Student: The target is the ascorbate-specific PTS system EIIA component from Lactobacillales.

Target sequence: MIKELLSLDNIQLGVDVDNWKEAIEVAAQPLLEKGVITRDYVNAMVESVIKFGAYIVIGPGLALAHARPEDGANELGLSITTLKTPVNFGSVDNDPVKIIFCLAAVDSHSHLDVMQAIVRLLYKPGRIEELSKSETKEELVSKLFNEE

Starting minibinder: MSDMEKAAILIFLVEALIETQTWKAIDEGGDPEDVKKITREAFKLFKKAEKAKDNGDPNFDKILNEAMDKLEEFAGDNKLFKYDLNRVRKEVQ

Computed backbone of the complex, before any changes:
Amino acid sequence: MIKELLSLDNIQLGVDVDNWKEAIEVAAQPLLEKGVITRDYVNAMVESVIKFGAYIVIGPGLALAHARPEDGANELGLSITTLKTPVNFGSVDNDPVKIIFCLAAVDSHSHLDVMQAIVRLLYKPGRIEELSKSETKEELVSKLFNEE
Amino acid sequence: MSDMEKAAILIFLVEALIETQTWKAIDEGGDPEDVKKITREAFKLFKKAEKAKDNGDPNFDKILNEAMDKLEEFAGDNKLFKYDLNRVRKEVQ
């Protein structure tokens, strides 16, 4: 499921940003450019963090950027962005963020299903550090799905 | 199911609760501070279970079940979250 959602052009390595807002906007770009999400969806992601805090930082170094399907998700989609310099989102225990997954789902159940699949792939010791050091998109995909 | 896999399920449930409570607050005009309180308490429950997992605590399953009970309590009448909780709770049994 996750592997089929992820195309190489939705992976961005070593991206430079100054703050968490820019990190969300950059992570959203591959999906925005393909029409998977709208500008309203990107704005909703930023506003949700402003209103509700950095709950999207779900583990050390890991953010899962998303909004509600009705905020502007047209298709099921996923992007992965690794940051050259980690940024703080305001999470007490999990900052700074090194990797951002941006996900879009067309309904609440699909959203929660994708989130569960991502968590199961990533909740392992040292996983985020290993992925963040990937030098090619193919290397990141291989590590993420335990290929070789 | 390993304690690692059970902990992964718990952090998923924590995030699912926070997500669905956030969506409910947006729809109903709820106070963001009420959701932030739930967020802090839910992460605290996860950290306790994670520490028990890391330490090989023989009471891990009890701690996990207590955490799930508390998440259900925080959810109130949130049907979307309770659907996922009930499904997942059967899996860890």
């Amino acid at each position: 499921m996750i592997k089929e959602l992820l195309s190489l052009d939705n992976i961005q390595l070593g991206v430079d940003v100054d703050n968490w807002k820019e990190a969300i906007e950059v992570a959203a770009q591959p999906l925005l450019e393909k029409g998977v999400i709208t500008r309203d969806y990107v704005n909703a992601m930023v506003e949700s963090v402003i209103k509700f805090g950095a709950y999207i930082v779900i583990g050390p170094g890991l953010a899962l950027a998303h909004a509600r399907p009705e905020d502007g998700a047209n298709e099921l989609g996923l992007s992965i962005t690794t940051l050259k310099t980690p940024v703080n989102f305001g999470s007490v225990d999990n900052d700074p963020v090194k990797i951002i997954f941006c996900l879009a789902a067309v309904d609440s159940h699909s959203h929660l299903d994708v989130m569960q699949a991502i968590v199961r792939l990533l909740y392992k010791p040292g996983r985020i550090e290993e992925l963040s050091k990937s030098e090619t998109k193919e290397e990141l995909v291989s590590k993420l799905f335990n290929e070789e | 199911m390993s304690d690692m896999e059970k902990a992964a399920i718990l952090i998923f449930l924590v995030e699912a609760l926070i997500e669905t409570q956030t969506w409910k607050a947006i729809d109903e005009g709820g106070d963001p501070e009420d959701v932030k309180k739930i967020t802090r308490e839910a992460f605290k429950l996860f950290k306790k279970a994670e520490k028990a997992k890391d330490n090989g605590d023989p009471n891990f399953d009890k701690i996990l079940n207590e955490a799930m009970d508390k998440l259900e309590e925080f959810a109130g009448d949130n049907k979307l979250f309770k659907y996922d909780l009930n499904r997942v709770r059967k899996e860890v049994q």

All structures and binding outcomes here come from computation rather than measurement. How does the first candidate fare, with binder mutations T22→Y and L80→Y?

Tutor: It ranks worse than the start, which remains our reference, the best design so far. In helix 1, T22 touches target F52, and tyrosine adds target S48 and Y55. In helix 4, L80 rests against target S108 and L112, whereas tyrosine only grazes target H109. Either mutation could be responsible.

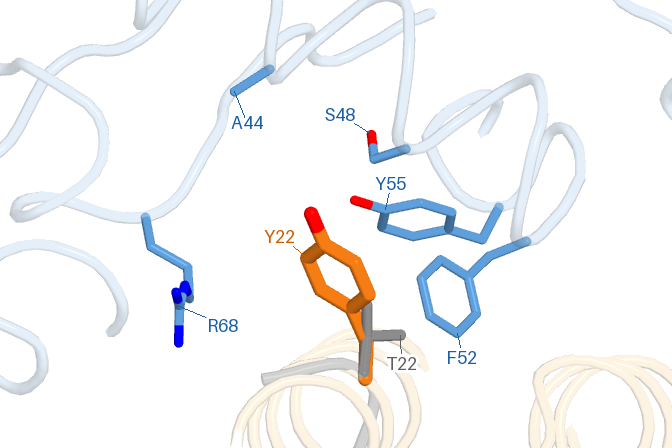
T22→Y, with the old side chain gray, the new one orange, and target residues including S48, F52 and Y55 blue. Each close-up shows one of several predicted models, with close polar atoms joined by dashes; the text follows the consensus of the predictions, so the two can differ.

Student: What about M4→E with L80→E?

Tutor: The ranking hardly moves. Position 4, early in helix 1, keeps target Y123 and trades target P125 for K124. E80 loses most of leucine's packing, which suggests those contacts are dispensable.

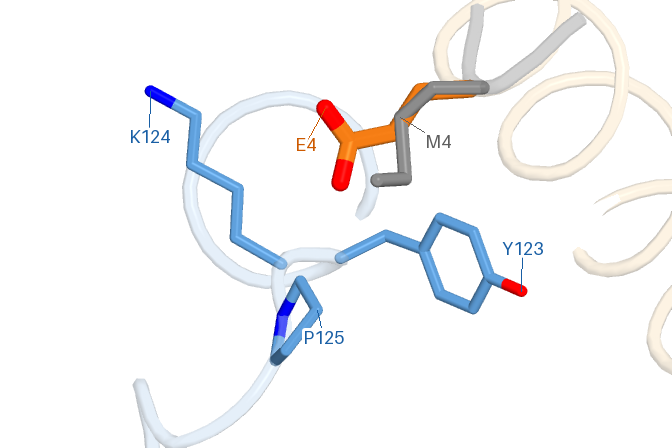
M4→E beside target Y123, K124 and P125.

Student: And E19→P, in helix 1?

Tutor: That ranks far worse. Glutamate hydrogen-bonds to target H66. Proline loses that bond and meets target I58, L64 and M115 as the binder docks differently. Lacking a backbone NH, it probably also distorts the helix.

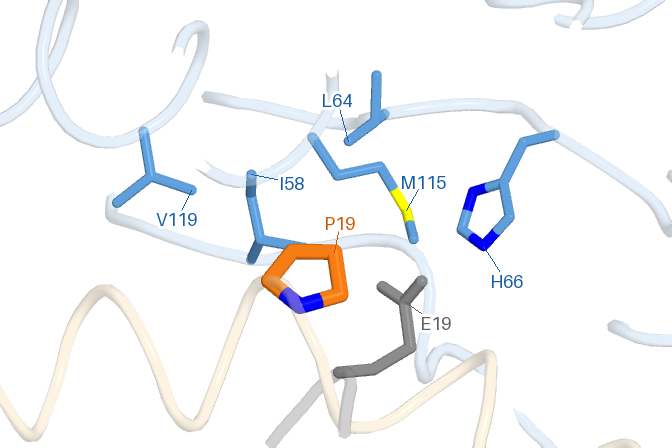
E19→P near target I58, L64, H66 and M115, with the old binder overlaid on the new pose.

Student: How do A8→Y and L80→Y do together?

Tutor: The candidate ranks worse. A8 in helix 1 touches target Y123, and tyrosine adds a hydrogen bond to that residue's backbone. However, binder K53 loses target Y123, and Y80 has no lasting partner. An extra hydrogen bond does not guarantee a gain.

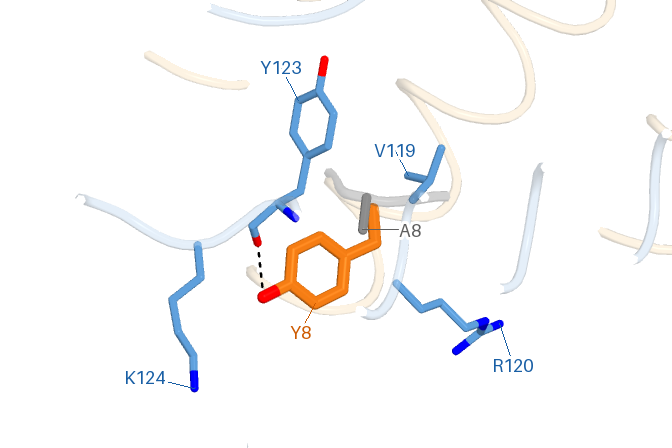
A8→Y among target V119, R120, Y123 and K124.

Student: What does T22→W do alone?

Tutor: It ranks worse. Like tyrosine, tryptophan reaches target S48 and Y55 as well as F52. But binder E19 shifts its packing from target H66 and M115 to H111, which binder W23 loses. A large ring here may unsettle its neighbors.

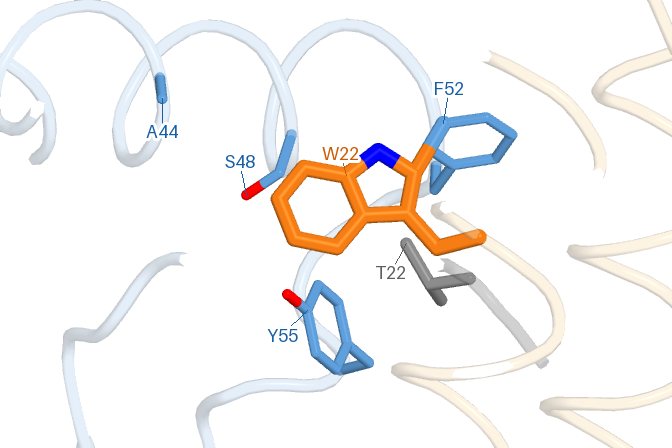
T22→W with target A44, S48, F52 and Y55.

Student: And next door, W23→H?

Tutor: This one ranks far worse. Tryptophan lies against target R68, S108 and H111. With histidine, the binder cannot be placed reliably, so its contacts are unknown. The broad indole ring likely serves as an anchor.

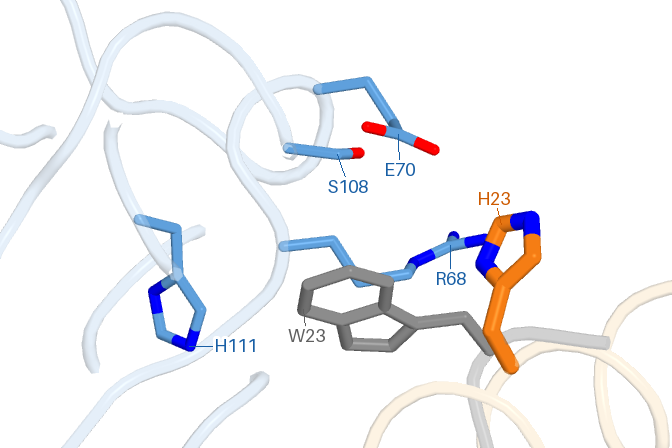
W23→H overlaid on the earlier pose, near target R68, S108 and H111.

Student: What happens with A8→E and R87→V?

Tutor: The pair ranks worse. R87 in helix 4 hydrogen-bonds to target Q116, which valine's side chain cannot do. The binder sits differently, with V87 against target S108, H111 and L112, and E8 still on target Y123. The two effects cannot be separated.

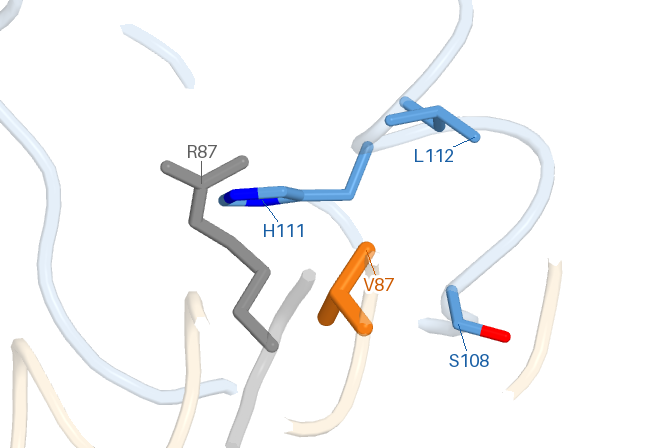
R87→V by target S108, H111 and L112, with the old binder overlaid on the new pose.

Student: How about A8→L with V88→R?

Tutor: It comes out about level. L8 extends beyond target Y123 to V119 and R120. In helix 4, R88 turns a faint contact with target Q116 into a hydrogen bond, but brings positive charge near target R120. Binder F12 also shifts from target L112 and M115 toward V119 and R120. Gains and losses may cancel.

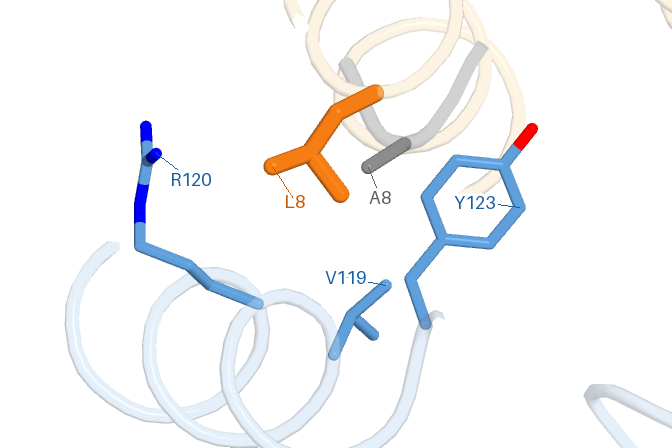
A8→L beside target V119, R120 and Y123.

Student: Does F12→W, in helix 1, change the ranking?

Tutor: Not appreciably. Both rings sit against target L112, M115 and Q116. Tryptophan adds a hydrogen bond to the target's L112 backbone, but phenylalanine seems sufficient for this largely nonpolar patch.

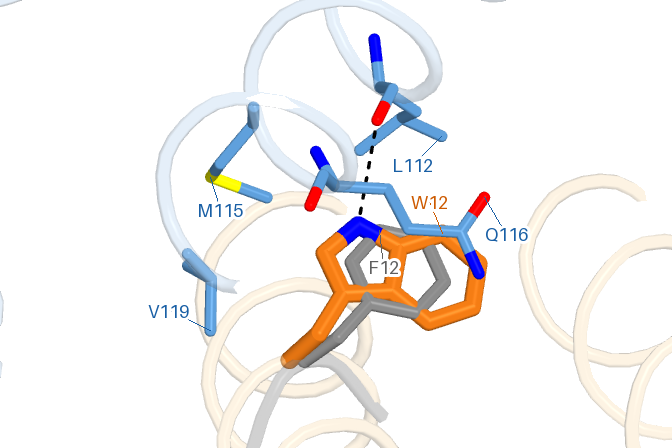
F12→W with target L112, M115, Q116 and V119.

Student: And T20→S, in the same helix?

Tutor: It ranks about the same. Threonine only brushes target L112 and serine has no stable contact, so the missing methyl group apparently matters little.

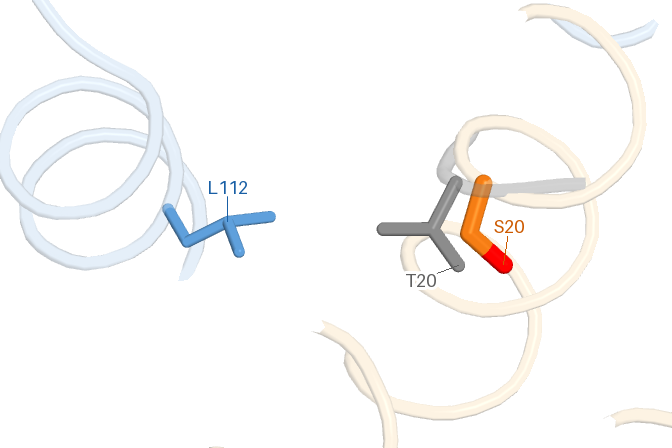
T20→S near target L112.

Student: What about I9→L, also in helix 1?

Tutor: It ranks far better and becomes the reference. Isoleucine scarcely reaches target R120, while leucine lies against target Q116 and R120. Binder M4 gains target K124, although binder R87 loses its bond to target Q116. Leucine branches farther from the backbone and generally suits helices better, which may contribute.

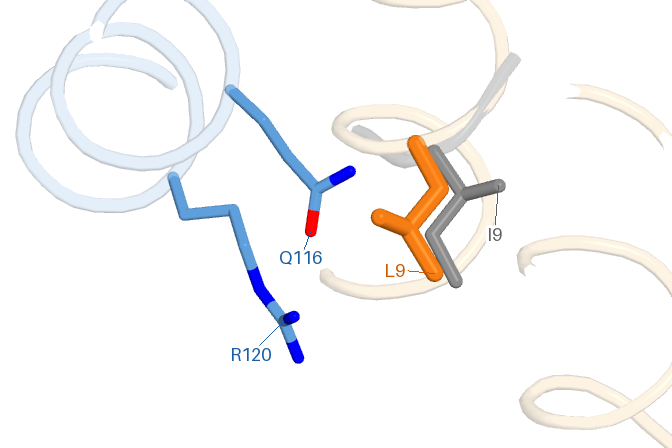
I9→L beside target Q116 and R120.

Student: With L9 carried forward, how do I11→R and I18→M fare?

Tutor: Together they rank far worse. Both are in helix 1. I11 skims target I58 and V119; arginine bonds to the target's I58 backbone but puts a charge by nonpolar side chains. M18 loses most of isoleucine's packing against target Y55. Either could be costly.

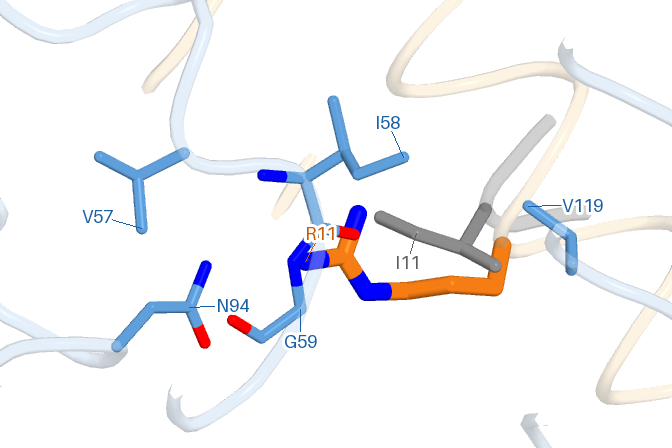
I11→R among target V57, I58, G59 and V119.

Student: And E15→L with D84→Y?

Tutor: This candidate ranks better, so both mutations join L9 in the reference. In helix 1, L15 keeps glutamate's contacts with target I58 and M115, now matching their nonpolar character. In helix 4, D84 touches target L112 but lies near the similarly negative target D113. Tyrosine removes that charge, packs against target H109, L112 and D113, and hydrogen-bonds to target D113 and the H109 backbone. Both changes plausibly help, but neither is tested alone.

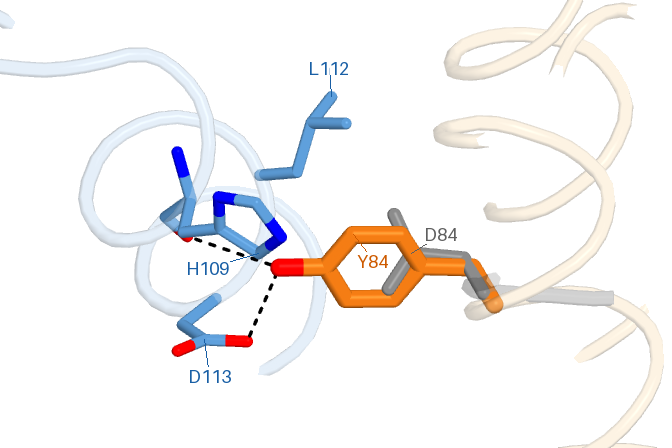
D84→Y with target H109, L112 and D113.

Student: What does A25→I do, late in helix 1?

Tutor: The ranking holds roughly steady, and alanine stays. Either side chain touches target F52, so the extra bulk finds no new partner.

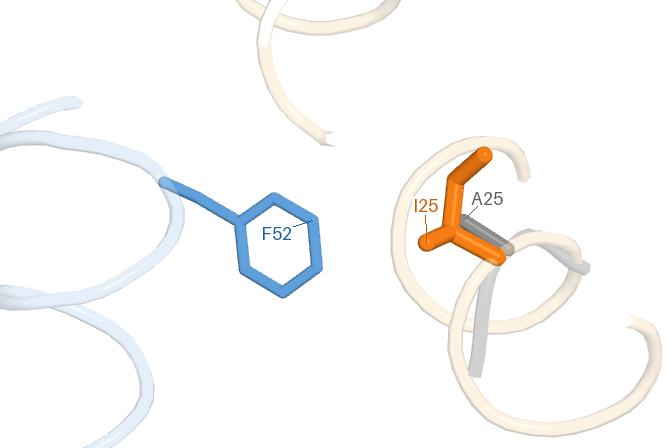
A25→I next to target F52.

Student: How about I11→D with L80→H?

Tutor: That combination ranks far worse. H80 exchanges packing against target H109 and L112 for a hydrogen bond to target S108. D11, like isoleucine, hardly reaches target I58 and V119. Elsewhere, binder A7 and F46 lose target Y123, and binder L9 loses target R120. Charge at position 11 is again a suspect, though it is never isolated.

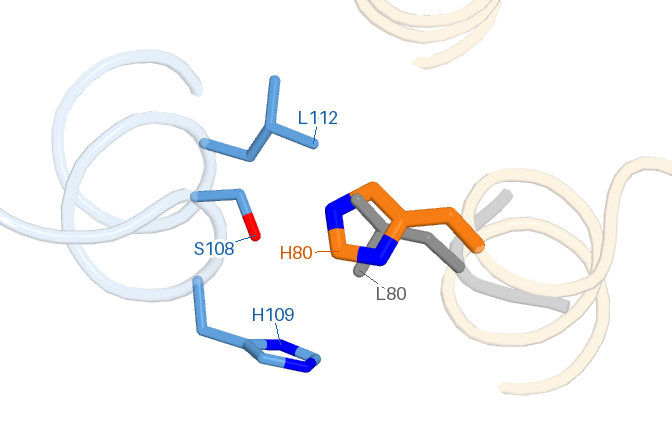
L80→H near target S108, H109 and L112.

Student: And M1→W with I11→L?

Tutor: It is essentially a tie, and neither is kept. Position 1, in the terminal loop, only grazes target R120 either way. L11 settles more fully against target V119, consistent with this site tolerating nonpolar side chains.

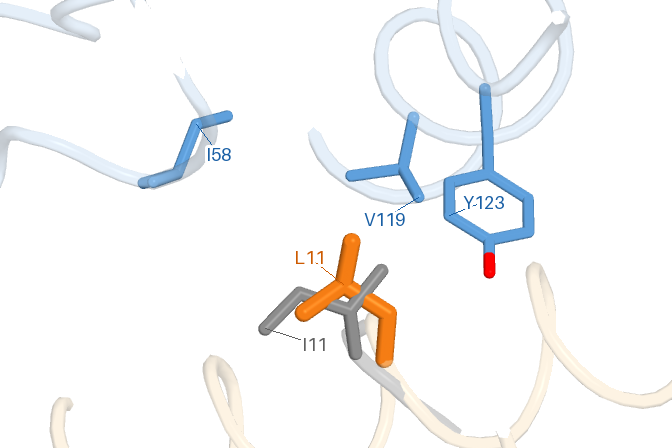
I11→L with target I58, V119 and Y123.

Student: What happens with L9→M?

Tutor: It ranks about the same, so leucine stays. Methionine makes only faint contact with target Q116 and R120, so leucine's packing there does not by itself explain the earlier gain. Both residues lack isoleucine's branch next to the backbone, which may matter more.

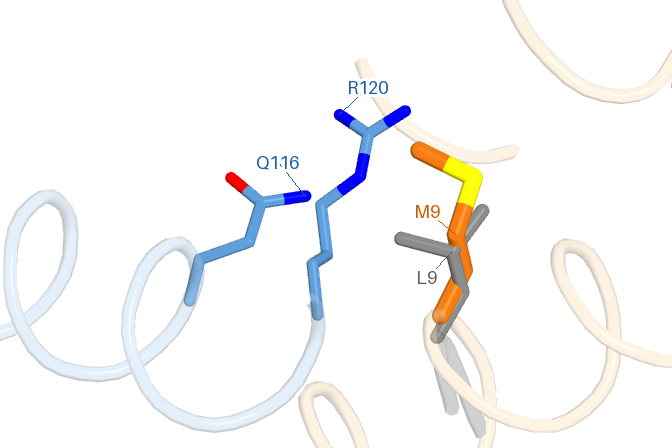
L9→M beside target Q116 and R120.

Student: How do E19→D and T22→R fare?

Tutor: The pair ranks better and enters the reference. The shorter D19 keeps hydrogen bonds to target H66 and H111 while giving up packing against target L112 and M115. R22 retains threonine's contact with target F52, adds target Y55, and hydrogen-bonds to target S48 and Y55. A flexible chain with a polar tip may fit here better than a rigid ring, though the credit cannot be divided between the mutations.

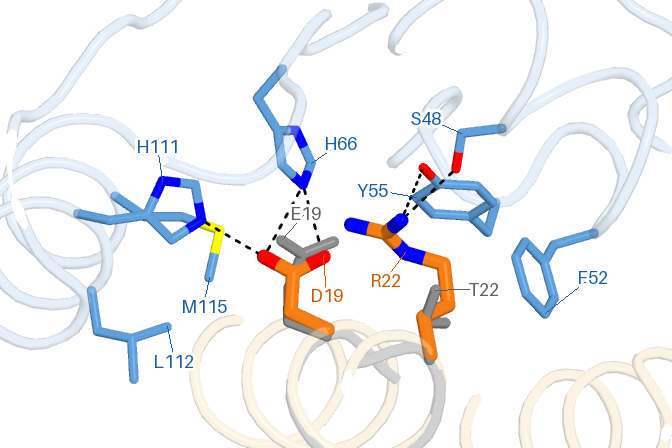
E19→D and T22→R among target S48, F52, Y55, H66 and H111.

Student: Which design is best overall?

Tutor: The one carrying I9→L, E15→L, E19→D, T22→R and D84→Y. It ranks far better than the start, and its interface is predicted with confidence.

Final sequence: MSDMEKAALLIFLVLALIDTQRWKAIDEGGDPEDVKKITREAFKLFKKAEKAKDNGDPNFDKILNEAMDKLEEFAGDNKLFKYYLNRVRKEVQ

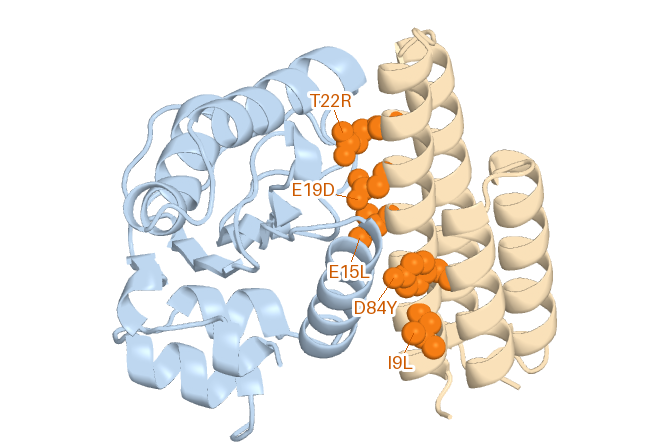
The final complex, with the target pale blue, the binder pale orange, and side chains that differ from the start as orange spheres.

Student: So what does this target want from a binder?

Tutor: Along binder helix 1, the predictions favor leucine or methionine at 9, an aromatic ring at 12, and tryptophan at 23 against target R68, S108 and H111. They also favor an acid at 19 for the target's histidines. On evidence from paired mutations, they prefer leucine at 15 by target I58 and M115, arginine at 22 by target S48 and Y55, and, in helix 4, tyrosine at 84 by target D113.

The best model also surrounds target F52 and Y123 with side chains from helices 1 and 2, and pairs binder D27, K47, R87 and E91 with opposite charges on the target, though most of those positions go untested.

The predictions argue against isoleucine at 9, proline at 19, tryptophan at 22 and histidine at 23. Less certainly, they disfavor a charge at 11, tyrosine at 22 or 80, and valine at 87.